Scientist: The target is a type II toxin-antitoxin system death-on-curing family toxin: MEPLFLTLEQVLRVHRESLQRHGGSPGIRDEGMLRSAVDQPLNHFFYGAADLFGIAAACAYHIAQAQAFRDGNKRTTIVAALTFLEQNGVATRRSTARLYEAMAGIAERRLNKADLAAVLREVFSR

The starting minibinder is: SPLTPEQVEIENYLVILSFIYVAVEKRLAKAGGARADAFRAELKRLKKAIEEFEKKRARLRAQ

Predicted complex (target, then binder):
């Protein structure tokens, strides 16, 4: 019923493993911003009636906007959102090209959080 | 050196599978009976998937 949310520790583990596989420098530029971003998915569930894709979009959007890591912000953001979905029973073994394009749209302020949720729903729902 | 798109997808999915494997292990450590059996079965499936994708990674890097 209630989703399994990612904790700060879990997001940090995703980041560490991503660096091990893809390279890049470790480090957190702003832990307070990261902690705030990690808390946003809970708010979307409890106060916004978000489904799993809305929660995953909140995760990806707020972590991306925080820019809290020295390296690997985009990869960590994407993998964290997909890890949340997989943990909650949504298969994520699909091309992520559209998700990468959507994240670029977020960075360029062409897409909002709801647009990201729609992309996730289209790519990863049945 | 940059990875191809296919290699990136494999690496990302291995991160996801590894994360889920650890989460299930932690739940198994606290479980008994039929719940523990279900978690053991899930770990077995996850281990097979990880091994499959590690072999795929190795094949692509040998090219």

All structures and binding outcomes here are computed predictions, not measurements.

In the first trial, is binding gained or reduced with N12W?

Colleague: Reduced, in the prediction. The binder's Asn12, on its first helix, hydrogen-bonds to target His22 and Tyr100 and rests against Val79. With tryptophan there is no reliable pose, so I can only infer that the large ring fits this partly polar site poorly. The starting design remains the template, the best design so far.

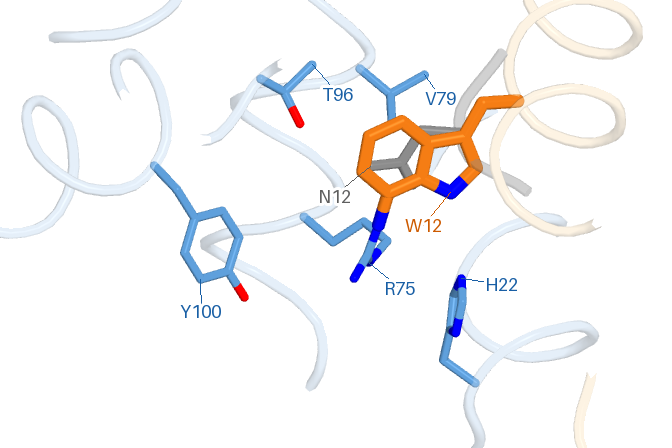
N12W near target His22, Val79 and Tyr100, with the old side chain gray, the new one orange and target residues blue. Dashes in these pictures mark polar contacts in a single prediction; some don't hold up in repeat predictions, and the text doesn't count them.

Scientist: Is the V15I variant predicted to bind the target more strongly?

Colleague: Yes, it is predicted to bind more strongly. Val15, on the binder's first helix, lies against target Glu17, Arg21 and Val79. Isoleucine keeps those contacts and also reaches target Ser18. Its extra carbon probably fills spare room while preserving valine's branch near the backbone. V15I joins the template.

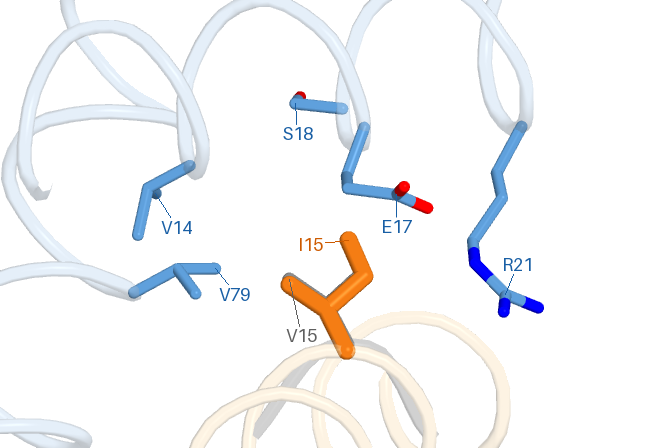
V15I among target Val14, Glu17, Ser18, Arg21 and Val79.

Scientist: Would ordering L14I give me a better binder than I have now?

Colleague: No, a far worse binder is predicted. Leu14 in the first helix only grazes target Arg21, yet the isoleucine variant cannot be placed with confidence. That marginal contact doesn't explain so large a loss. The template keeps leucine.

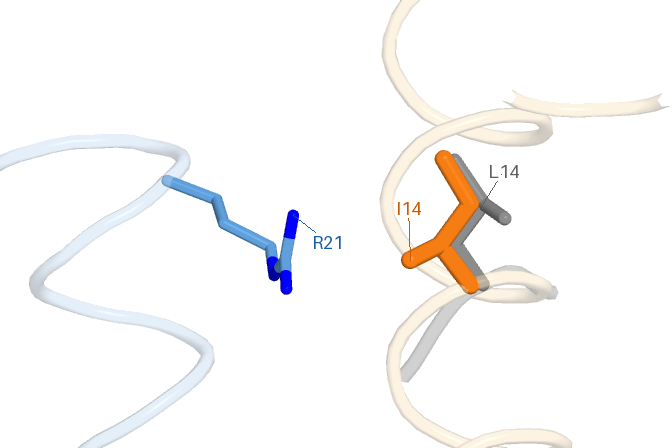
L14I beside target Arg21.

Scientist: Give a verdict on F19T: tighter, looser, or same binding?

Colleague: Much tighter, as modelled. Both side chains at this first-helix position touch target Gln10, Arg13, Val14 and Thr83, and threonine adds a hydrogen bond to Arg13. Elsewhere, binder Tyr13 gains a hydrogen bond to target Glu86 and binder Ile15 reaches target Val14, although binder Glu9 loses its bond to the backbone of target Thr96. Replacing the bulky ring may let the helix settle more snugly. F19T is carried forward.

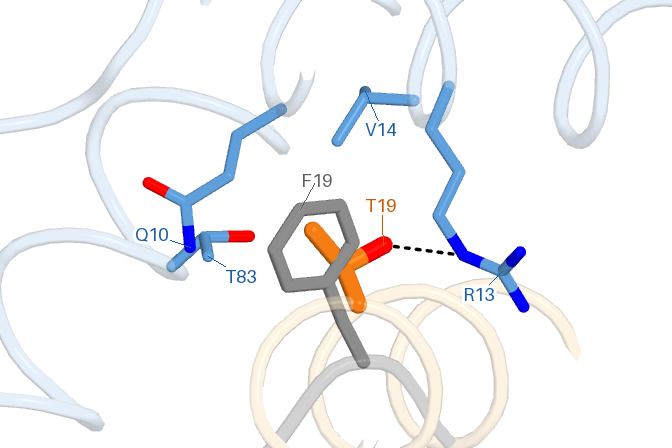
F19T with target Gln10, Arg13, Val14 and Thr83.

Scientist: Tighter or looser binding after E9D?

Colleague: Neither, really, by the prediction. In the template, the binder's Glu9 sits early in the first helix and just brushes target Arg94. The shorter aspartate lies against target Ser95 and hydrogen-bonds to Thr96, including its backbone. These extra contacts bring no evident benefit, so Glu9 stays.

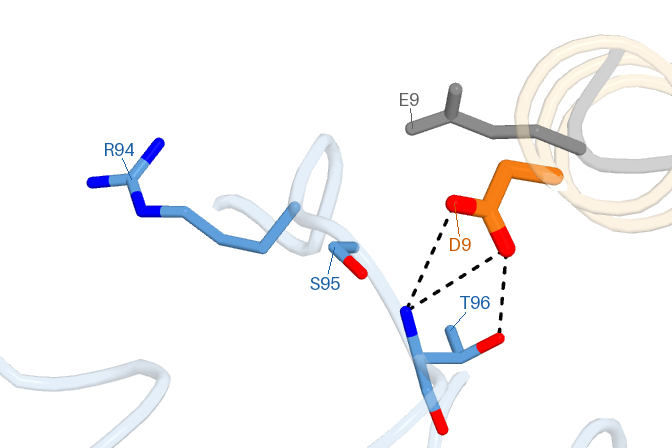
E9D near target Arg94, Ser95 and Thr96.

Scientist: Is E9Y+I15Y+I20Q expected to bind less well than the template?

Colleague: Yes, far weaker binding is predicted. Binder Glu9 makes little contact, but Ile15 nestles among target Val14, Glu17, Ser18, Arg21 and Val79, and binder Ile20 covers target Thr83, Glu86 and Gln87. The variant has no dependable pose. Crowding at position 15 or lost hydrophobic packing at 20 could be responsible, but this trial cannot separate the substitutions.

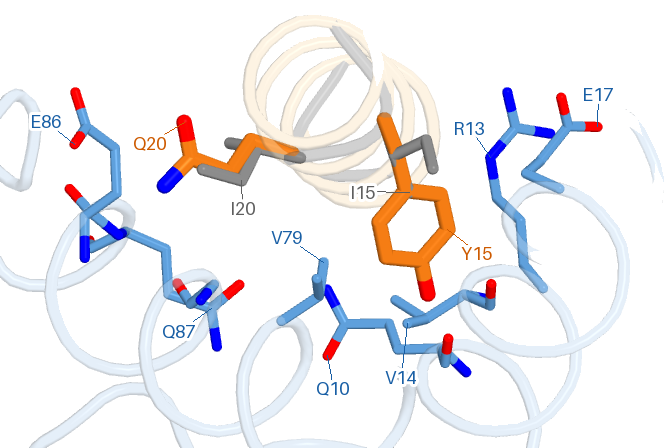
I15Y and I20Q laid onto the earlier design's pose, with target Val14, Glu17, Val79, Thr83, Glu86 and Gln87.

Scientist: Is binding gained or reduced with E9K?

Colleague: Neither; predicted binding is about unchanged. Where glutamate skimmed target Arg94, lysine hydrogen-bonds to the backbone of target Ser95 and leans on Tyr100. Binder Asn12 also gains a bond to that tyrosine. Since either charge serves, position 9 seems permissive. The template is unchanged.

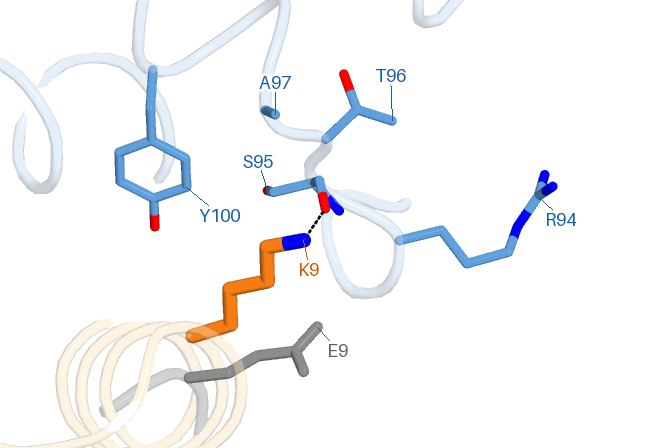
E9K near target Arg94, Ser95, Thr96 and Tyr100.

Scientist: Is S18E predicted to bind more strongly?

Colleague: No, it appears comparable. The binder's Ser18, in the first helix, hydrogen-bonds to target Arg13. Glutamate trades that for a salt bridge with target Arg21, but also comes close to the negative charge of target Glu17. The gain and the costs may cancel, and serine stays.

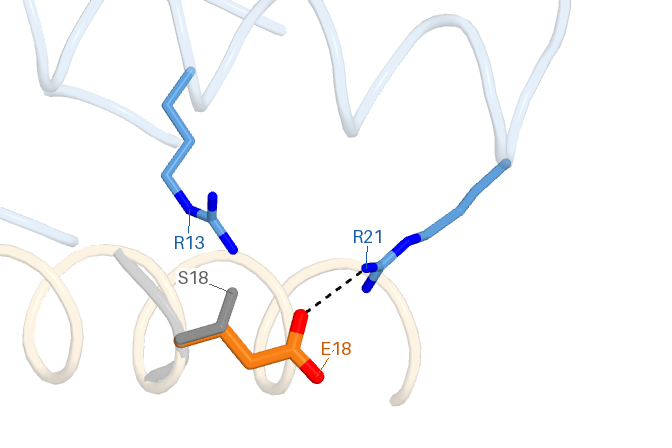
S18E with target Arg13 and Arg21.

Scientist: Would ordering Y13W give me a better binder?

Colleague: No, a worse one is expected. Tyr13 on the binder's first helix lies against target Glu86 and Arg93 and hydrogen-bonds to Glu86. Tryptophan retains only the Arg93 contact. Tyrosine probably suits this spot because it offers both a ring for the arginine and a hydroxyl for the carboxylate.

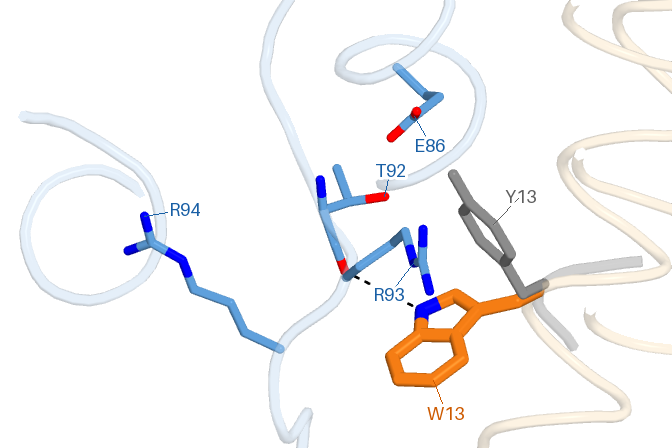
Y13W near target Glu86, Thr92, Arg93 and Arg94.

Scientist: What is the verdict on T19L: tighter, looser, or the same?

Colleague: Looser, as computed. Leucine still touches target Gln10, Arg13, Val14 and Thr83, but cannot make threonine's hydrogen bond to Arg13. Binder Ser18 also loses its bond to that arginine, and binder Ile16 comes off target Val79. Either the lost polarity or leucine's longer shape could matter; this trial alone doesn't distinguish them.

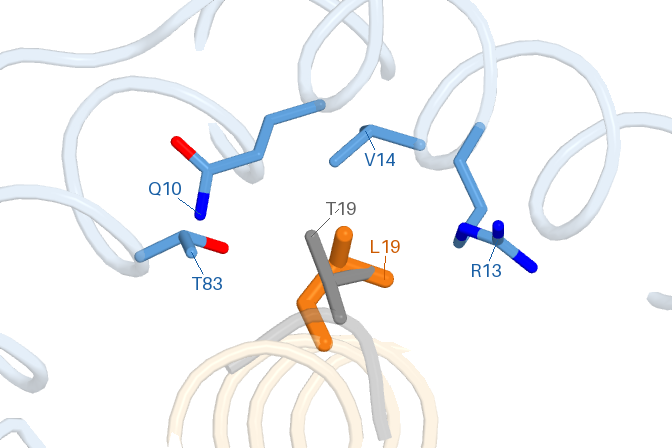
T19L among target Gln10, Arg13, Val14 and Thr83.

Scientist: Is binding tighter or looser after N12Q?

Colleague: Neither, according to the prediction. Glutamine keeps asparagine's contact with target Val79 but drops the hydrogen bond to His22, while binder Ile15 loses touch with target Ser18. Further along, binder Ala23 and Lys26 meet target Gln10 and Glu9, respectively. A slightly longer amide seems tolerable where tryptophan is not. The template retains Asn12.

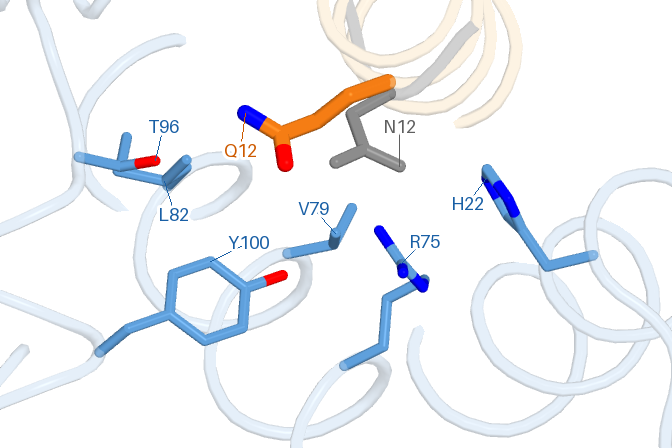
N12Q near target His22, Arg75, Val79 and Thr96.

Scientist: Is E11D+I15S+F53D predicted to bind less well than the template?

Colleague: Yes, weaker binding is expected. Binder Asp11 preserves glutamate's salt bridge with target Arg21. On the second helix, Asp53 replaces phenylalanine's packing against target Arg93 with a salt bridge. Binder Ser15 hydrogen-bonds to target Glu17 but gives up all of isoleucine's packing, and the binder's Val8 and Asn12 lose target His22. I suspect the small serine leaves a gap, though its effect isn't isolated.

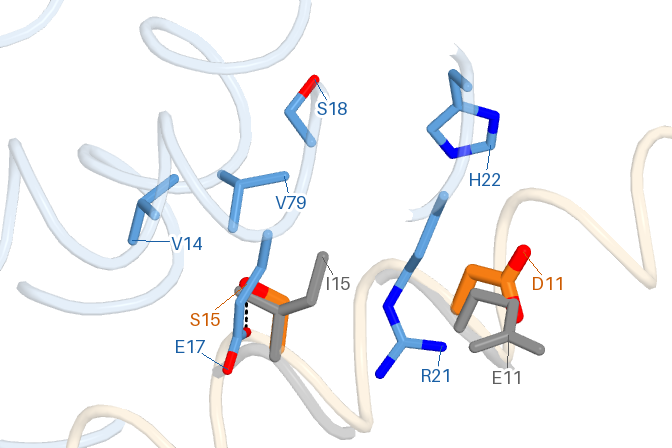
I15S and E11D with target Val14, Glu17, Arg21, His22 and Val79.

Scientist: Is binding gained or reduced with I15M?

Colleague: Reduced, in the model. Methionine still reaches target Glu17, Ser18, Arg21 and Val79, but not Val14. Binder Asn12 switches its hydrogen bond from target His22 to Arg75, and binder Val8 and Ile16 lose target His22 and Val79, respectively. Being hydrophobic is apparently not enough; the compact, branched isoleucine probably fits better than a flexible chain.

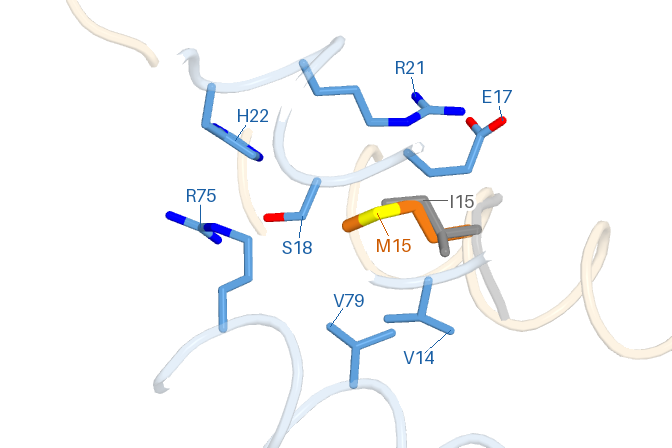
I15M among target Val14, Glu17, Ser18, Arg21 and Val79.

Scientist: Is the F53Q variant predicted to bind more strongly?

Colleague: No, it looks comparable. The binder's Phe53 rests against target Arg93, and glutamine hydrogen-bonds to the same loop residue. One kind of contact seems to stand in for the other, so the ring appears dispensable. The substitution is not carried forward.

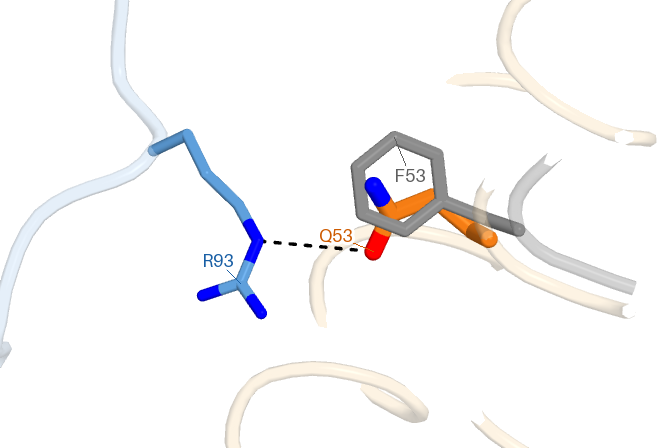
F53Q beside target Arg93.

Scientist: If I order N12Q+I15Y+R57Y, do I get a better binder?

Colleague: No, the prediction is a far worse binder. Binder Gln12 bonds to target Arg75 instead of His22. Tyr15 bonds to the backbone of target Arg13 and touches Val14 and Glu17, but loses Ser18, Arg21 and Val79. On the second helix, Tyr57 removes a positive charge near target Arg21 and makes no lasting contact. Binder Thr19 also pulls away from target Val14 and Thr83. Since N12Q alone is neutral, bulk at 15 is a plausible cause, though R57Y or the combination may contribute.

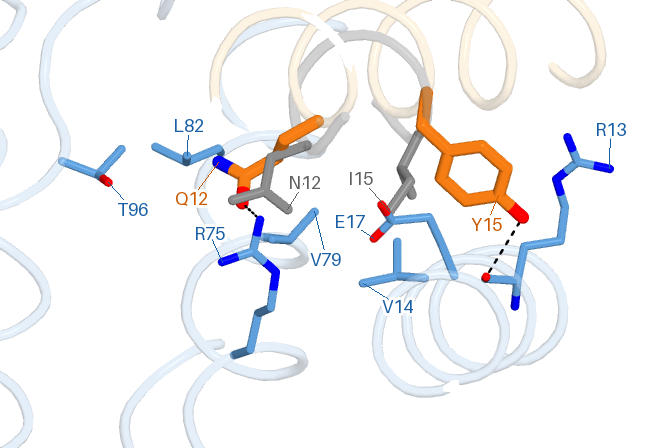
I15Y and N12Q near target Arg13, Val14, Glu17, Arg75 and Val79.

Scientist: Give a verdict on V8S+F53E+K56L: tighter, looser, or the same?

Colleague: Tighter, by the prediction. In the first helix, Ser8 exchanges valine's contact with target His22 for a hydrogen bond to Arg75. In the second, Glu53 forms salt bridges with target Arg93 and Arg94, where phenylalanine only leaned on Arg93. Leu56 hardly touches those arginines but removes lysine's nearby positive charge. Binder Glu9 also gains backbone bonds to target Ser95 and Thr96. Better charge matching is a likely reason, but no single substitution can take the credit. All three enter the template.

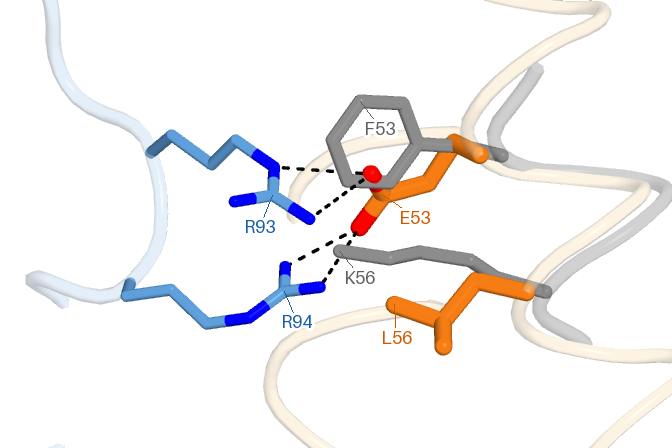
F53E and K56L with target Arg93 and Arg94.

Scientist: Tighter or looser binding after Y13E+A23N+K26Y?

Colleague: Far looser in the prediction, and the pose changes. Binder Glu13 forms a salt bridge with target Arg93 but loses tyrosine's hold on Glu86. Later in the first helix, Asn23 skims target Thr83, Glu86 and Gln87, whereas alanine brushed Gln10. Tyr26 meets target Gln10 in place of lysine's salt bridge with target Glu9. Losing Tyr13 may be costly, as Y13W suggests, but the causes are entangled.

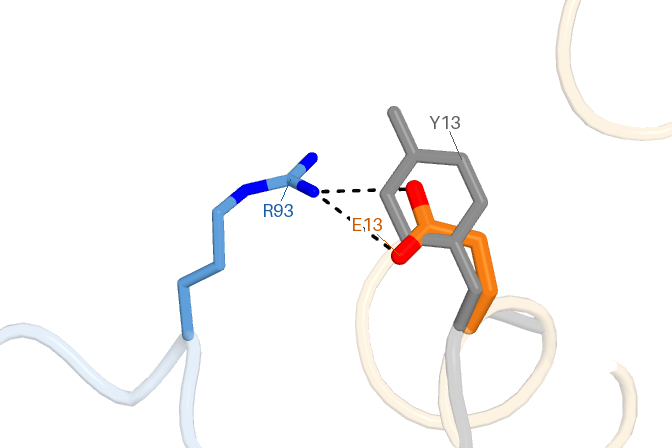
Y13E beside target Arg93, with the old binder laid onto the new pose.

Scientist: Is A23N alone expected to bind less well than the template?

Colleague: No, comparable binding is predicted. Asparagine makes fuller contact with target Gln10 than alanine does, and binder Arg27 reaches target Leu4, without apparent benefit. So A23N by itself is unlikely to explain the previous trial's loss. Ala23 stays.

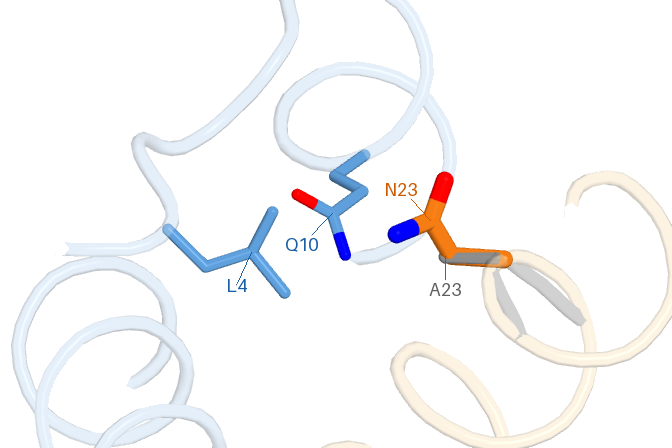
A23N near target Leu4 and Gln10.

Scientist: Is binding gained or reduced with T19I?

Colleague: Neither; computed binding is about the same. Isoleucine keeps the contacts with target Gln10, Arg13, Val14 and Thr83, although binder positions 18 and 19 both lose their hydrogen bonds to Arg13. Those bonds therefore seem nonessential. Threonine and isoleucine both branch at the first side-chain carbon, unlike leucine and phenylalanine, so shape probably explains this position best. Thr19 stays.

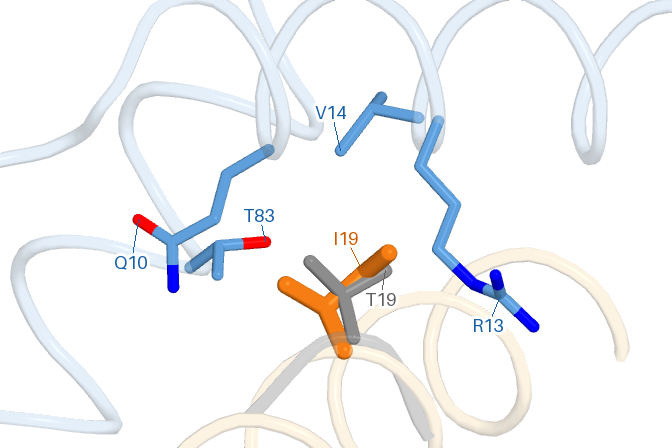
T19I with target Gln10, Arg13, Val14 and Thr83.

Scientist: Which design comes out best overall?

Colleague: The one carrying V8S+V15I+F19T+F53E+K56L. It is predicted to bind far better than the start, with a confidently modelled interface. Its sequence is: SPLTPEQSEIENYLIILSTIYVAVEKRLAKAGGARADAFRAELKRLKKAIEEEEKLRARLRAQ

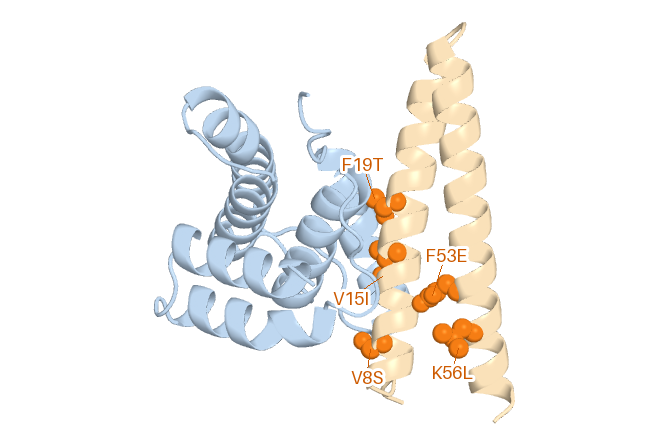
The whole final complex, with the target pale blue, the binder pale orange and the side chains that differ from the start as orange spheres.

Scientist: What does this target want from a binder?

Colleague: The predictions favor a first helix that fits closely against the target's helices. That means isoleucine at binder position 15, against target Val14 and Val79, and threonine or isoleucine at 19, by target Val14 and Thr83. They favor tyrosine at 13, spanning target Glu86 and Arg93, and an amide side chain at 12. Binder Ile16 and Ile20 extend the packing and Glu11 pairs with target Arg21, though none of these is varied alone.

Facing the target's Arg93 and Arg94 loop, the favored second helix has glutamate at 53 and an uncharged leucine at 56, a result obtained only together with serine at 8. Binder positions 9, 18 and 23 tolerate the single substitutions tried, and new contacts there don't improve predicted binding.

The predictions argue against tryptophan at 12 or 13, isoleucine at 14, methionine at 15, and phenylalanine or leucine at 19. Less certainly, because they appear only in combinations, serine or tyrosine at 15 and glutamate at 13 are also best avoided.